The target is the addiction module toxin RelE from Candidatus Kaiserbacteria.

Target sequence: MSGTARYSLVVADQYKRVLKKLCRKNPALVLEIERAVGKILYYPEFGKPLRHSLRNYRRVHIEGSFVLLYETQGTVVRLIDFDHHNQIYKKYS

Starting nanobody, numbered sequentially rather than by an antibody scheme: QVQLQESGGGLVQPGGSLRLSCAASGSIFSIYETGWYRQAPGKQRELVAAIRINGNTNYADSVKGRFTISRDNAKNTVYLQMNSLKPEDTAVYYCTAKGPILDSPYWGQGTQVTVSS

Folding the sequences together gives this model.
């Protein structure tokens, strides 16, 4: 019991669709996203919260220009979106 | 790319035990859902056991109480302890690993388990 991962992972459908498109163009992103997810599951407060009404969402930068957006509810980490920072900030402003 | 290598299969008498191992290379195993499937001659491949990233397990009804899945994230290895083996457990056993990003799981090449006197 002790020492096992304490969080489960849920992936939103929007995240999957955008991810397939971007990873087709840049397969190396899969590894970098998986590294970030591993860190998030170990330390869910690692990412920086968004501001104002969206402060329950957190963000992590991937390779400088991409943003992985997620939230934590209880023992569940939910991957919300992944895109270029321009698109993320446009969608979640 | 993740590569999976199974080991530990073989010939065993009914009532015997085997421990299967599956070592992964090229990935961070701790974020993968991993499991074991099996395929008997003339039958469809079926789920045997799975372990989620949070440690929760799921078993086929036919193996509950006899088989135990576990994993060691430090060694990138998942195990299947098979006790009280029966002839109907005879199959090729396949290791799988599925990350959160891609839809398709990775599969090992399989290891044969034969339960016969």
């Amino acid at each position: 019991m002790s020492g096992t991962a304490r969080y489960s992972l849920v992936v939103a459908d929007q995240y999957k669709r955008v991810l397939k498109k971007l990873c087709r163009k840049n397969p190396a992103l899969v590894l970098e996203i998986e590294r970030a997810v591993g860190k998030i599951l170990y330390y869910p407060e690692f990412g920086k919260p968004l501001r104002h009404s969206l402060r329950n969402y957190r963000r992590v930068h991937i390779e400088g220009s991409f943003v992985l957006l997620y939230e934590t509810q209880g023992t569940v980490v939910r991957l919300i979106d992944f895109d270029h920072h321009n698109q993320i900030y446009k969608k979640y402003s | 790319q993740v590569q999976l290598q199974e080991s530990g299969g073989g010939l065993v008498q009914p009532g015997g035990s085997l421990r299967l191992s599956c070592a992964a290379s090229g990935s961070i195993f701790s974020i993968y859902e991993t499991g074991w499937y099996r395929q008997a001659p003339g039958k469809q491949r079926e789920l045997v056991a799975a372990i989620r990233i949070n440690g929760n397990t799921n078993y086929a009804d036919s193996v509950k109480g006899r088989f135990t899945i576990s994993r060691d994230n430090a060694k990138n290895t998942v195990y299947l302890q098979m006790n009280s083996l029966k002839p109907e457990d005879t199959a090729v056993y396949y290791c799988t690993a599925k990350g959160p990003i891609l839809d398709s799981p990775y599969w090992g090449q399989g290891t044969q388990v034969t339960v016969s006197s």

All structures and effects of mutations described here come from computational prediction, and none has been measured.

## Round 1: Ile101 to Leu

Ile101, in the binder's CDR3 loop, starts out against target residues Tyr15, Leu19, Val30, Ile33 and Glu34. Mutating it to Leu is predicted to weaken binding, so the starting design remains the current lead.

The variant cannot be placed reliably on the target. Leu matches Ile in size but branches farther from the backbone, which suggests that shape matters at this largely hydrophobic site.

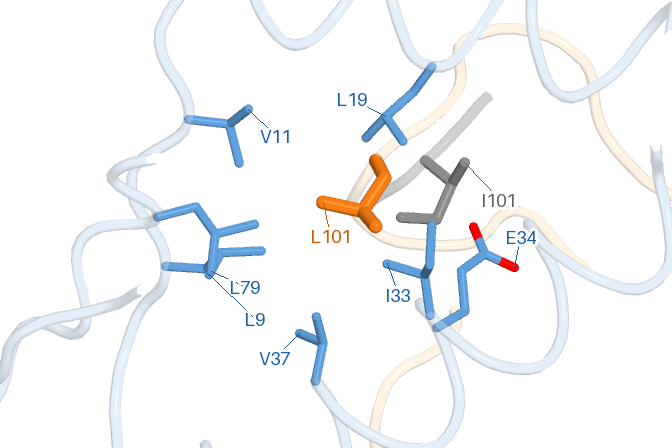
Ile101 to Leu near target Leu19, Ile33 and Val37, with the old side chain in gray, the new one in orange and target residues in blue. In every panel, a dashed line is a polar contact in that particular model; the text counts only contacts that most of the models share.

## Round 2: Tyr32 to Phe

The binder's Tyr32, in CDR1, touches target Glu34 and hydrogen bonds to it. Phe keeps the ring and removes the hydroxyl. Computationally, this variant binds more favorably than the starting design and becomes the current lead.

The binder shifts, and Phe32 lies against Leu31, Glu34 and Arg35 of a target helix. Binder Val2 also reaches target Leu31, while binder Ile101 leaves target Ile33. A plain ring may suit the leucine and the carbon stretches of the charged side chains, though the repositioning could also contribute.

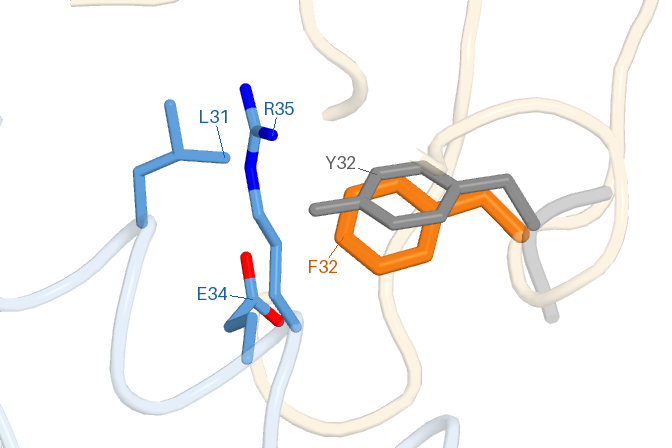
Tyr32 to Phe beside target Leu31, Glu34 and Arg35, with the old binder overlaid on the new pose.

## Round 3: Tyr106 to Phe

In the current lead, Tyr106 of CDR3 contacts target Leu31 and Glu34, forming a hydrogen bond with the latter. With Phe here, predicted affinity climbs, and the mutation is carried forward alongside Phe32.

The hydrogen bond disappears, but the ring keeps its neighbors and adds target Cys23 and Val30. Burying a hydroxyl means stripping it of water, so this mostly nonpolar patch probably accepts Phe more readily.

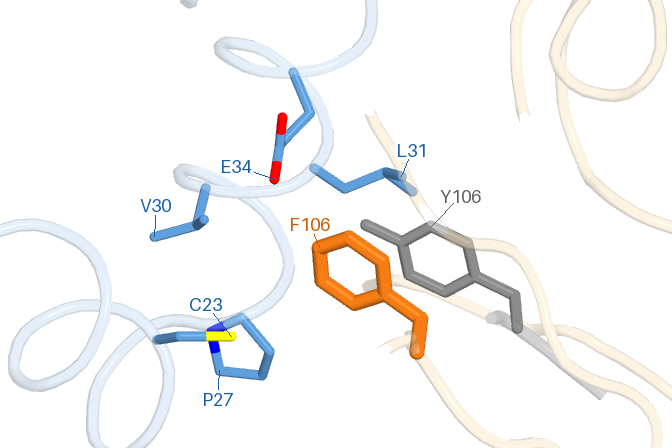
Tyr106 to Phe among target Cys23, Val30, Leu31 and Glu34.

## Round 4: Ile101 to Val

The binder's Ile101 now sits among target Val11, Leu19, Glu34, Val37 and Leu79, with a backbone hydrogen bond to Glu34. Val shortens it by one carbon. The variant's affinity is estimated to be lower than that of the current lead, so Ile stays.

Val preserves everything except the contact with target Leu79. The extra carbon of Ile seems to help fill the pocket.

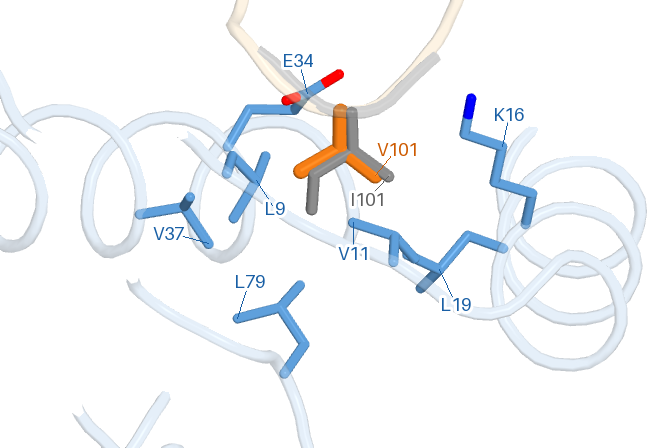
Ile101 to Val with target Val11, Leu19, Val37 and Leu79.

## Round 5: Ile101 to Tyr

The same Ile101, which reaches target Val11, Leu19 and Leu79, becomes a bulkier Tyr. Modelled with the target, this variant appears to be a much weaker binder and is dropped.

Tyr keeps the backbone hydrogen bond but lies along target Glu34, Val37, Gly38 and Leu41, and the binder moves. The ring is probably too large for the pocket and settles on the helix surface instead.

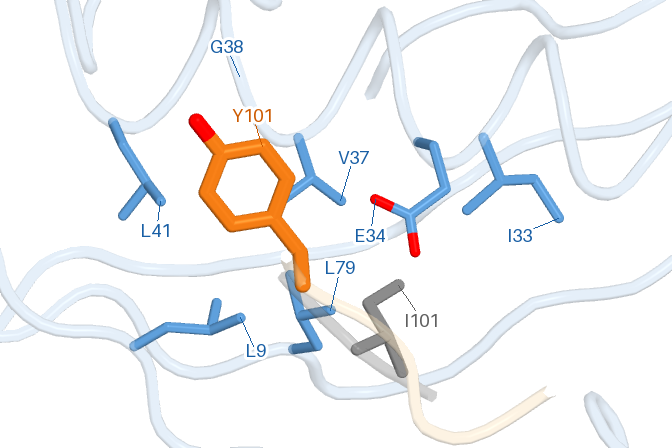
Ile101 to Tyr with target Glu34, Val37, Gly38 and Leu41.

## Round 6: Ile101 to Leu

Leu now replaces Ile101 in a binder carrying Phe32 and Phe106, where Ile occupies the target pocket around Val11, Leu19 and Leu79. The mutation greatly weakens predicted binding and is not kept.

No dependable pose emerges, so contacts cannot explain the loss. The apparent preference for Ile's branching survives the changes elsewhere.

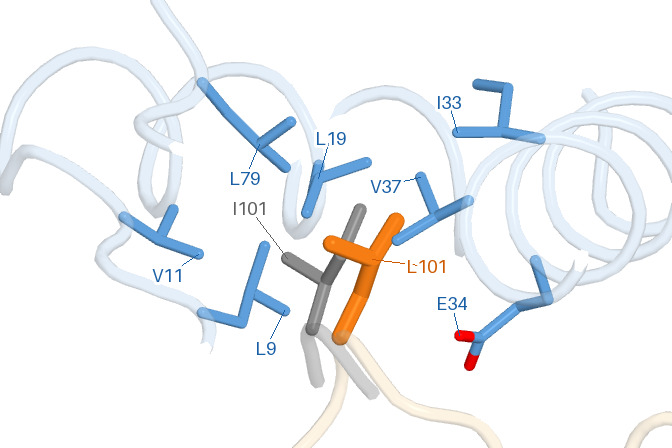
Ile101 to Leu near target Val11, Leu19, Val37 and Leu79.

## Round 7: Ser104 to Lys

Ser104 in CDR3 has no consistent contact with the target, and Lys adds length and positive charge. In the computation, the variant binds far less favorably than the current lead, which keeps Ser.

Lys finds no steady partner either. Elsewhere, binder Ser27 loses a backbone hydrogen bond to target Arg35, and binder Ile53 gains contact with target Arg6. Such scattered changes do not readily explain so large a drop.

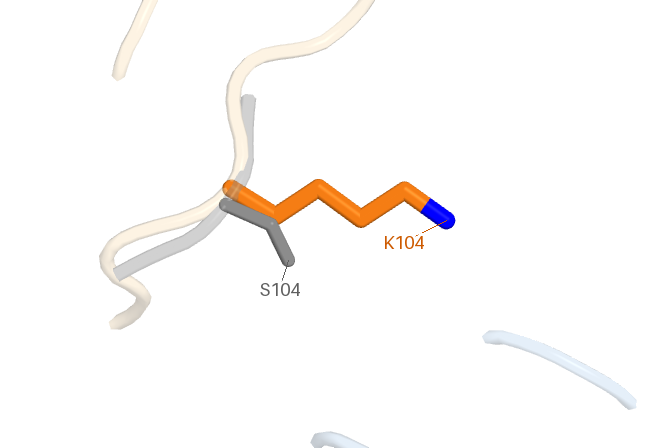
Ser104 to Lys, with no target residue close enough to be drawn.

## Round 8: Phe106 to Ser

The binder's Phe106 covers target Cys23, Val30, Leu31 and Glu34. When small, polar Ser takes its place, expected affinity falls steeply, and Phe is retained.

The prediction settles on no clear binding arrangement. Ser presumably offers too little nonpolar surface to cover this patch.

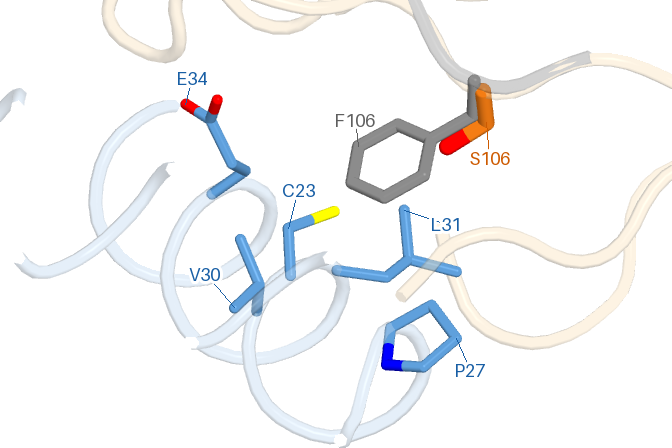
Phe106 to Ser, overlaid on the earlier design's pose, with target Cys23, Val30 and Leu31.

## Round 9: Phe106 to Gln

Gln, longer than Ser and tipped with an amide, replaces the same ring beside target Cys23, Val30, Leu31 and Glu34. Affinity is estimated to be far below that of the current lead, which stands.

This variant's placement is also uncertain. Added length apparently cannot substitute for a flat, hydrophobic ring.

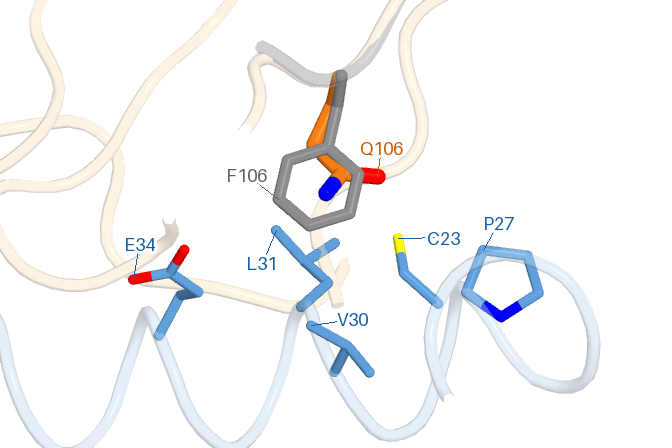
Phe106 to Gln, overlaid on the earlier design's pose, with target Cys23, Val30, Leu31 and Glu34.

## Round 10: Phe32 to Ile

Phe32 in CDR1 rests on target Leu31, Glu34 and Arg35. Ile is also hydrophobic, but branched and not aromatic. The modelled variant looks like a much weaker binder and is set aside.

There is no trustworthy pose to inspect. One plausible reading is that a broad ring spans this stretch of helix in a way that Ile cannot.

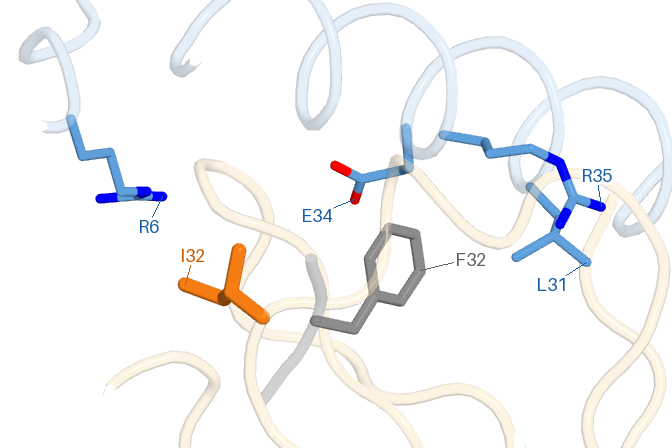
Phe32 to Ile, overlaid on the earlier design's pose, with target Leu31, Glu34 and Arg35.

## Round 11: Pro100 to Tyr

Pro100 in CDR3 touches target Glu34, Val37 and Leu41. Mutating it to Tyr is predicted to weaken binding sharply, so Pro remains.

Tyr contacts target Val37, Gly38 and Leu41 and makes a backbone hydrogen bond to Glu34. However, binder Ile31, Phe32 and Phe106 lose touch with target Tyr42, Arg35 and Val30, respectively. Compact, rigid Pro may hold the loop in a shape that lets these other residues seat well.

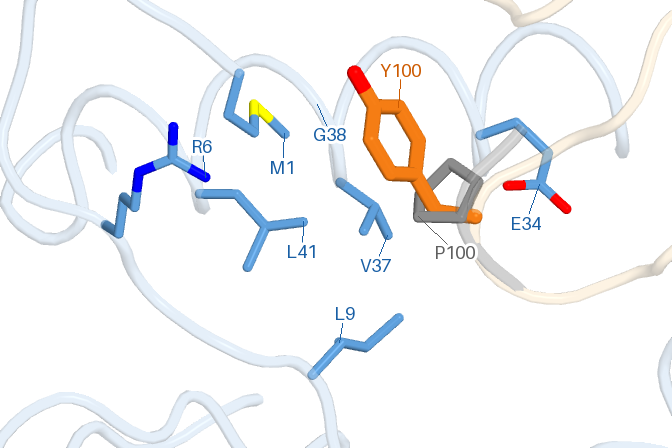
Pro100 to Tyr with target Glu34, Val37, Gly38 and Leu41.

## Round 12: Gly26 to Arg

Gly26 in CDR1 only grazes target Arg35, and Arg introduces a long, positively charged side chain. Computationally, the variant binds far more favorably and becomes the current lead, carrying Arg26, Phe32 and Phe106.

Arg26 runs along target Leu31, Glu32 and Arg35 and forms a salt bridge with Glu32. Binder Gln3 and Ile28 gain contact with target Leu31 as binder Val2 loses it. The charge pairing and added packing likely outweigh any repulsion from nearby target Arg35.

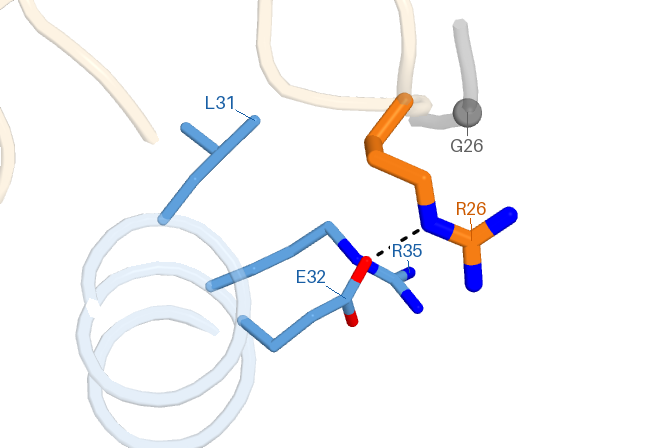
Gly26 to Arg with target Leu31, Glu32 and Arg35.

## Round 13: Phe106 to Lys

The current lead's Phe106 contacts target Cys23, Val30 and Leu31. With Lys in its place, predicted affinity drops heavily, and the mutation is discarded.

The complex cannot be modelled with confidence. These target side chains offer no opposite charge, so Lys would probably be costly to bury among them.

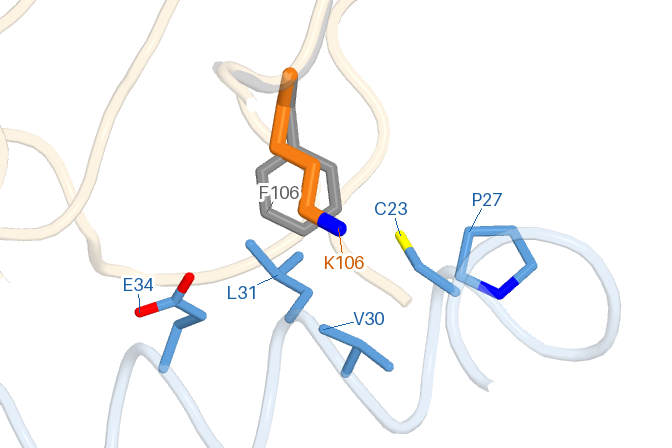
Phe106 to Lys, overlaid on the earlier design's pose, with target Cys23, Val30 and Leu31.

## Round 14: Ser27 to Tyr

Ser27 in CDR1 makes only glancing contact with target Arg35. The Tyr variant's affinity is estimated to be lower than the current lead's, so Ser stays.

Tyr27 forms a backbone hydrogen bond to target Arg35, but its ring adds no packing. Binder Gln3 separates from target Pro27, and binder Ile28 from target Leu31. Accommodating the ring may cost more than the new bond returns.

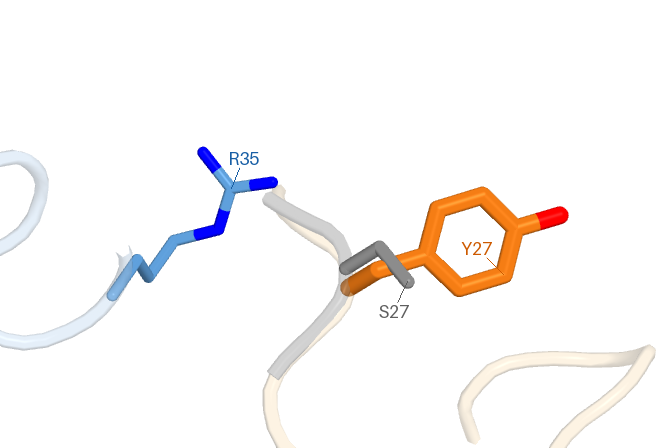
Ser27 to Tyr beside target Arg35.

## Round 15: Phe106 to Tyr

This mutation restores the original hydroxyl to the binder's ring beside target Cys23, Val30 and Leu31, now with Arg26 present. In the modelled complex, the variant seems a much weaker binder, and Phe is kept.

Tyr regains its hydrogen bond to target Glu34 but leaves Cys23 and Val30, and binder Arg26 loses its packing against target Glu32. Together with round 3, this suggests that satisfying the hydroxyl draws the ring away from a better hydrophobic fit.

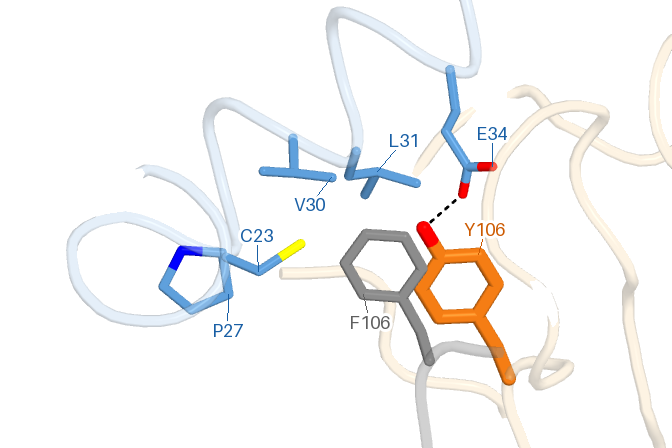
Phe106 to Tyr with target Cys23, Val30, Leu31 and Glu34.

## Round 16: Phe106 to Ile

Ile puts a smaller, branched hydrophobic group where the binder's Phe106 meets target Cys23, Val30 and Leu31. It is predicted to weaken binding greatly, leaving the current lead unchanged.

Ile106 makes no lasting contact, and a new salt bridge between binder Asp103 and target Lys16 does not compensate. This patch seems to need the reach and shape of Phe as well as its nonpolar character.

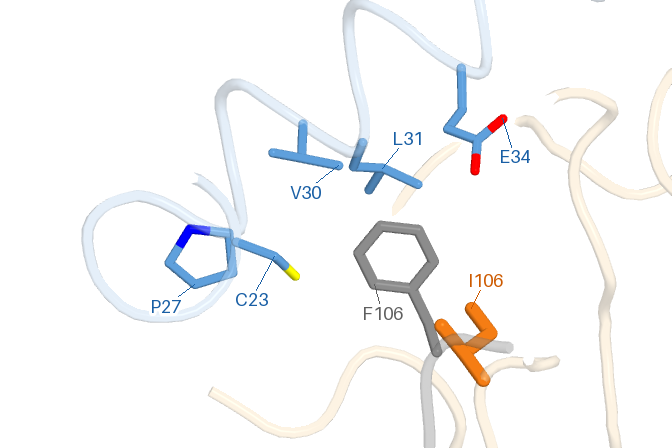
Phe106 to Ile with target Cys23, Pro27, Val30 and Leu31.

## Round 17: Ile101 to Tyr

With Arg26 in place, Tyr replaces the binder's Ile101, which still contacts target Val11, Leu19, Glu34, Val37 and Leu79. The variant is computed to bind far less favorably than the current lead and is not adopted.

As in round 5, the binder shifts, and Tyr gives up target Val11, Leu19 and Leu79, this time gaining Leu9, Gly38 and Leu41. Binder Arg26 also stops resting against target Glu32. A poor fit in the pocket appears to disturb CDR1 as well.

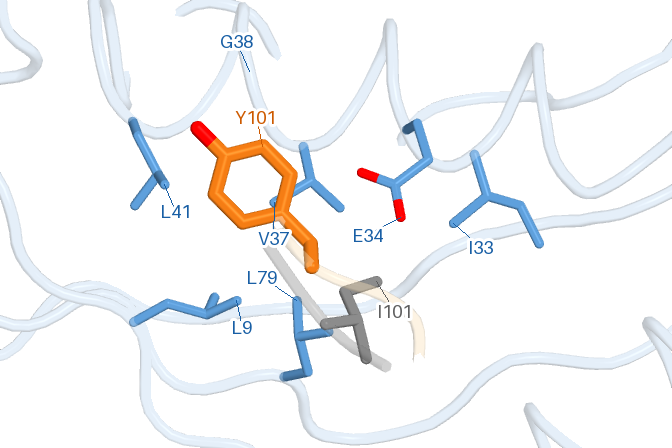
Ile101 to Tyr with target Leu9, Glu34, Val37, Gly38 and Leu41.

## The resulting design

The best design comes from round 12 and combines Gly26 to Arg, Tyr32 to Phe and Tyr106 to Phe. It is predicted to bind far better than the starting nanobody, and its interface is modelled with confidence.

Final sequence: QVQLQESGGGLVQPGGSLRLSCAASRSIFSIFETGWYRQAPGKQRELVAAIRINGNTNYADSVKGRFTISRDNAKNTVYLQMNSLKPEDTAVYYCTAKGPILDSPFWGQGTQVTVSS

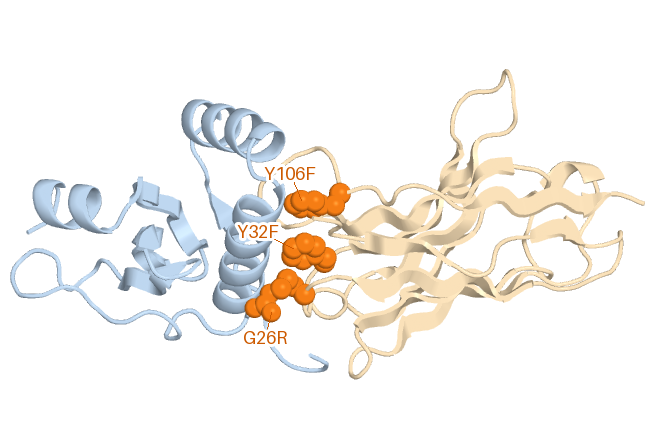
The whole final complex, with the target in pale blue, the binder in pale orange and the side chains that differ from the start as orange spheres.

## What this target wants from a binder

The predictions favor close packing along the target helix that bears Leu31, Glu34 and Arg35. In CDR3, they favor Ile at 101 to reach target Val11, Leu19 and Leu79, Pro at 100 against the helix, and Phe at 106 over target Cys23, Val30 and Leu31. Binder Ile101 and Leu102 engage target Glu34 through backbone hydrogen bonds.

In CDR1, they favor Phe at 32 and Arg at 26, the latter paired with target Glu32. Binder Gln3, Ile28, Ile31 and Leu102 also line the interface, but their side-chain preferences are untested.

The predictions argue against shortening, rebranching or enlarging binder residue 101, replacing Phe32 or Phe106 with Tyr or Ile, and putting polar or charged groups at 106. Tyr at 27 or 100 and Lys at 104 are also disfavored. At this site, an extra hydrogen bond is not expected to repay the loss of well-fitted hydrophobic packing.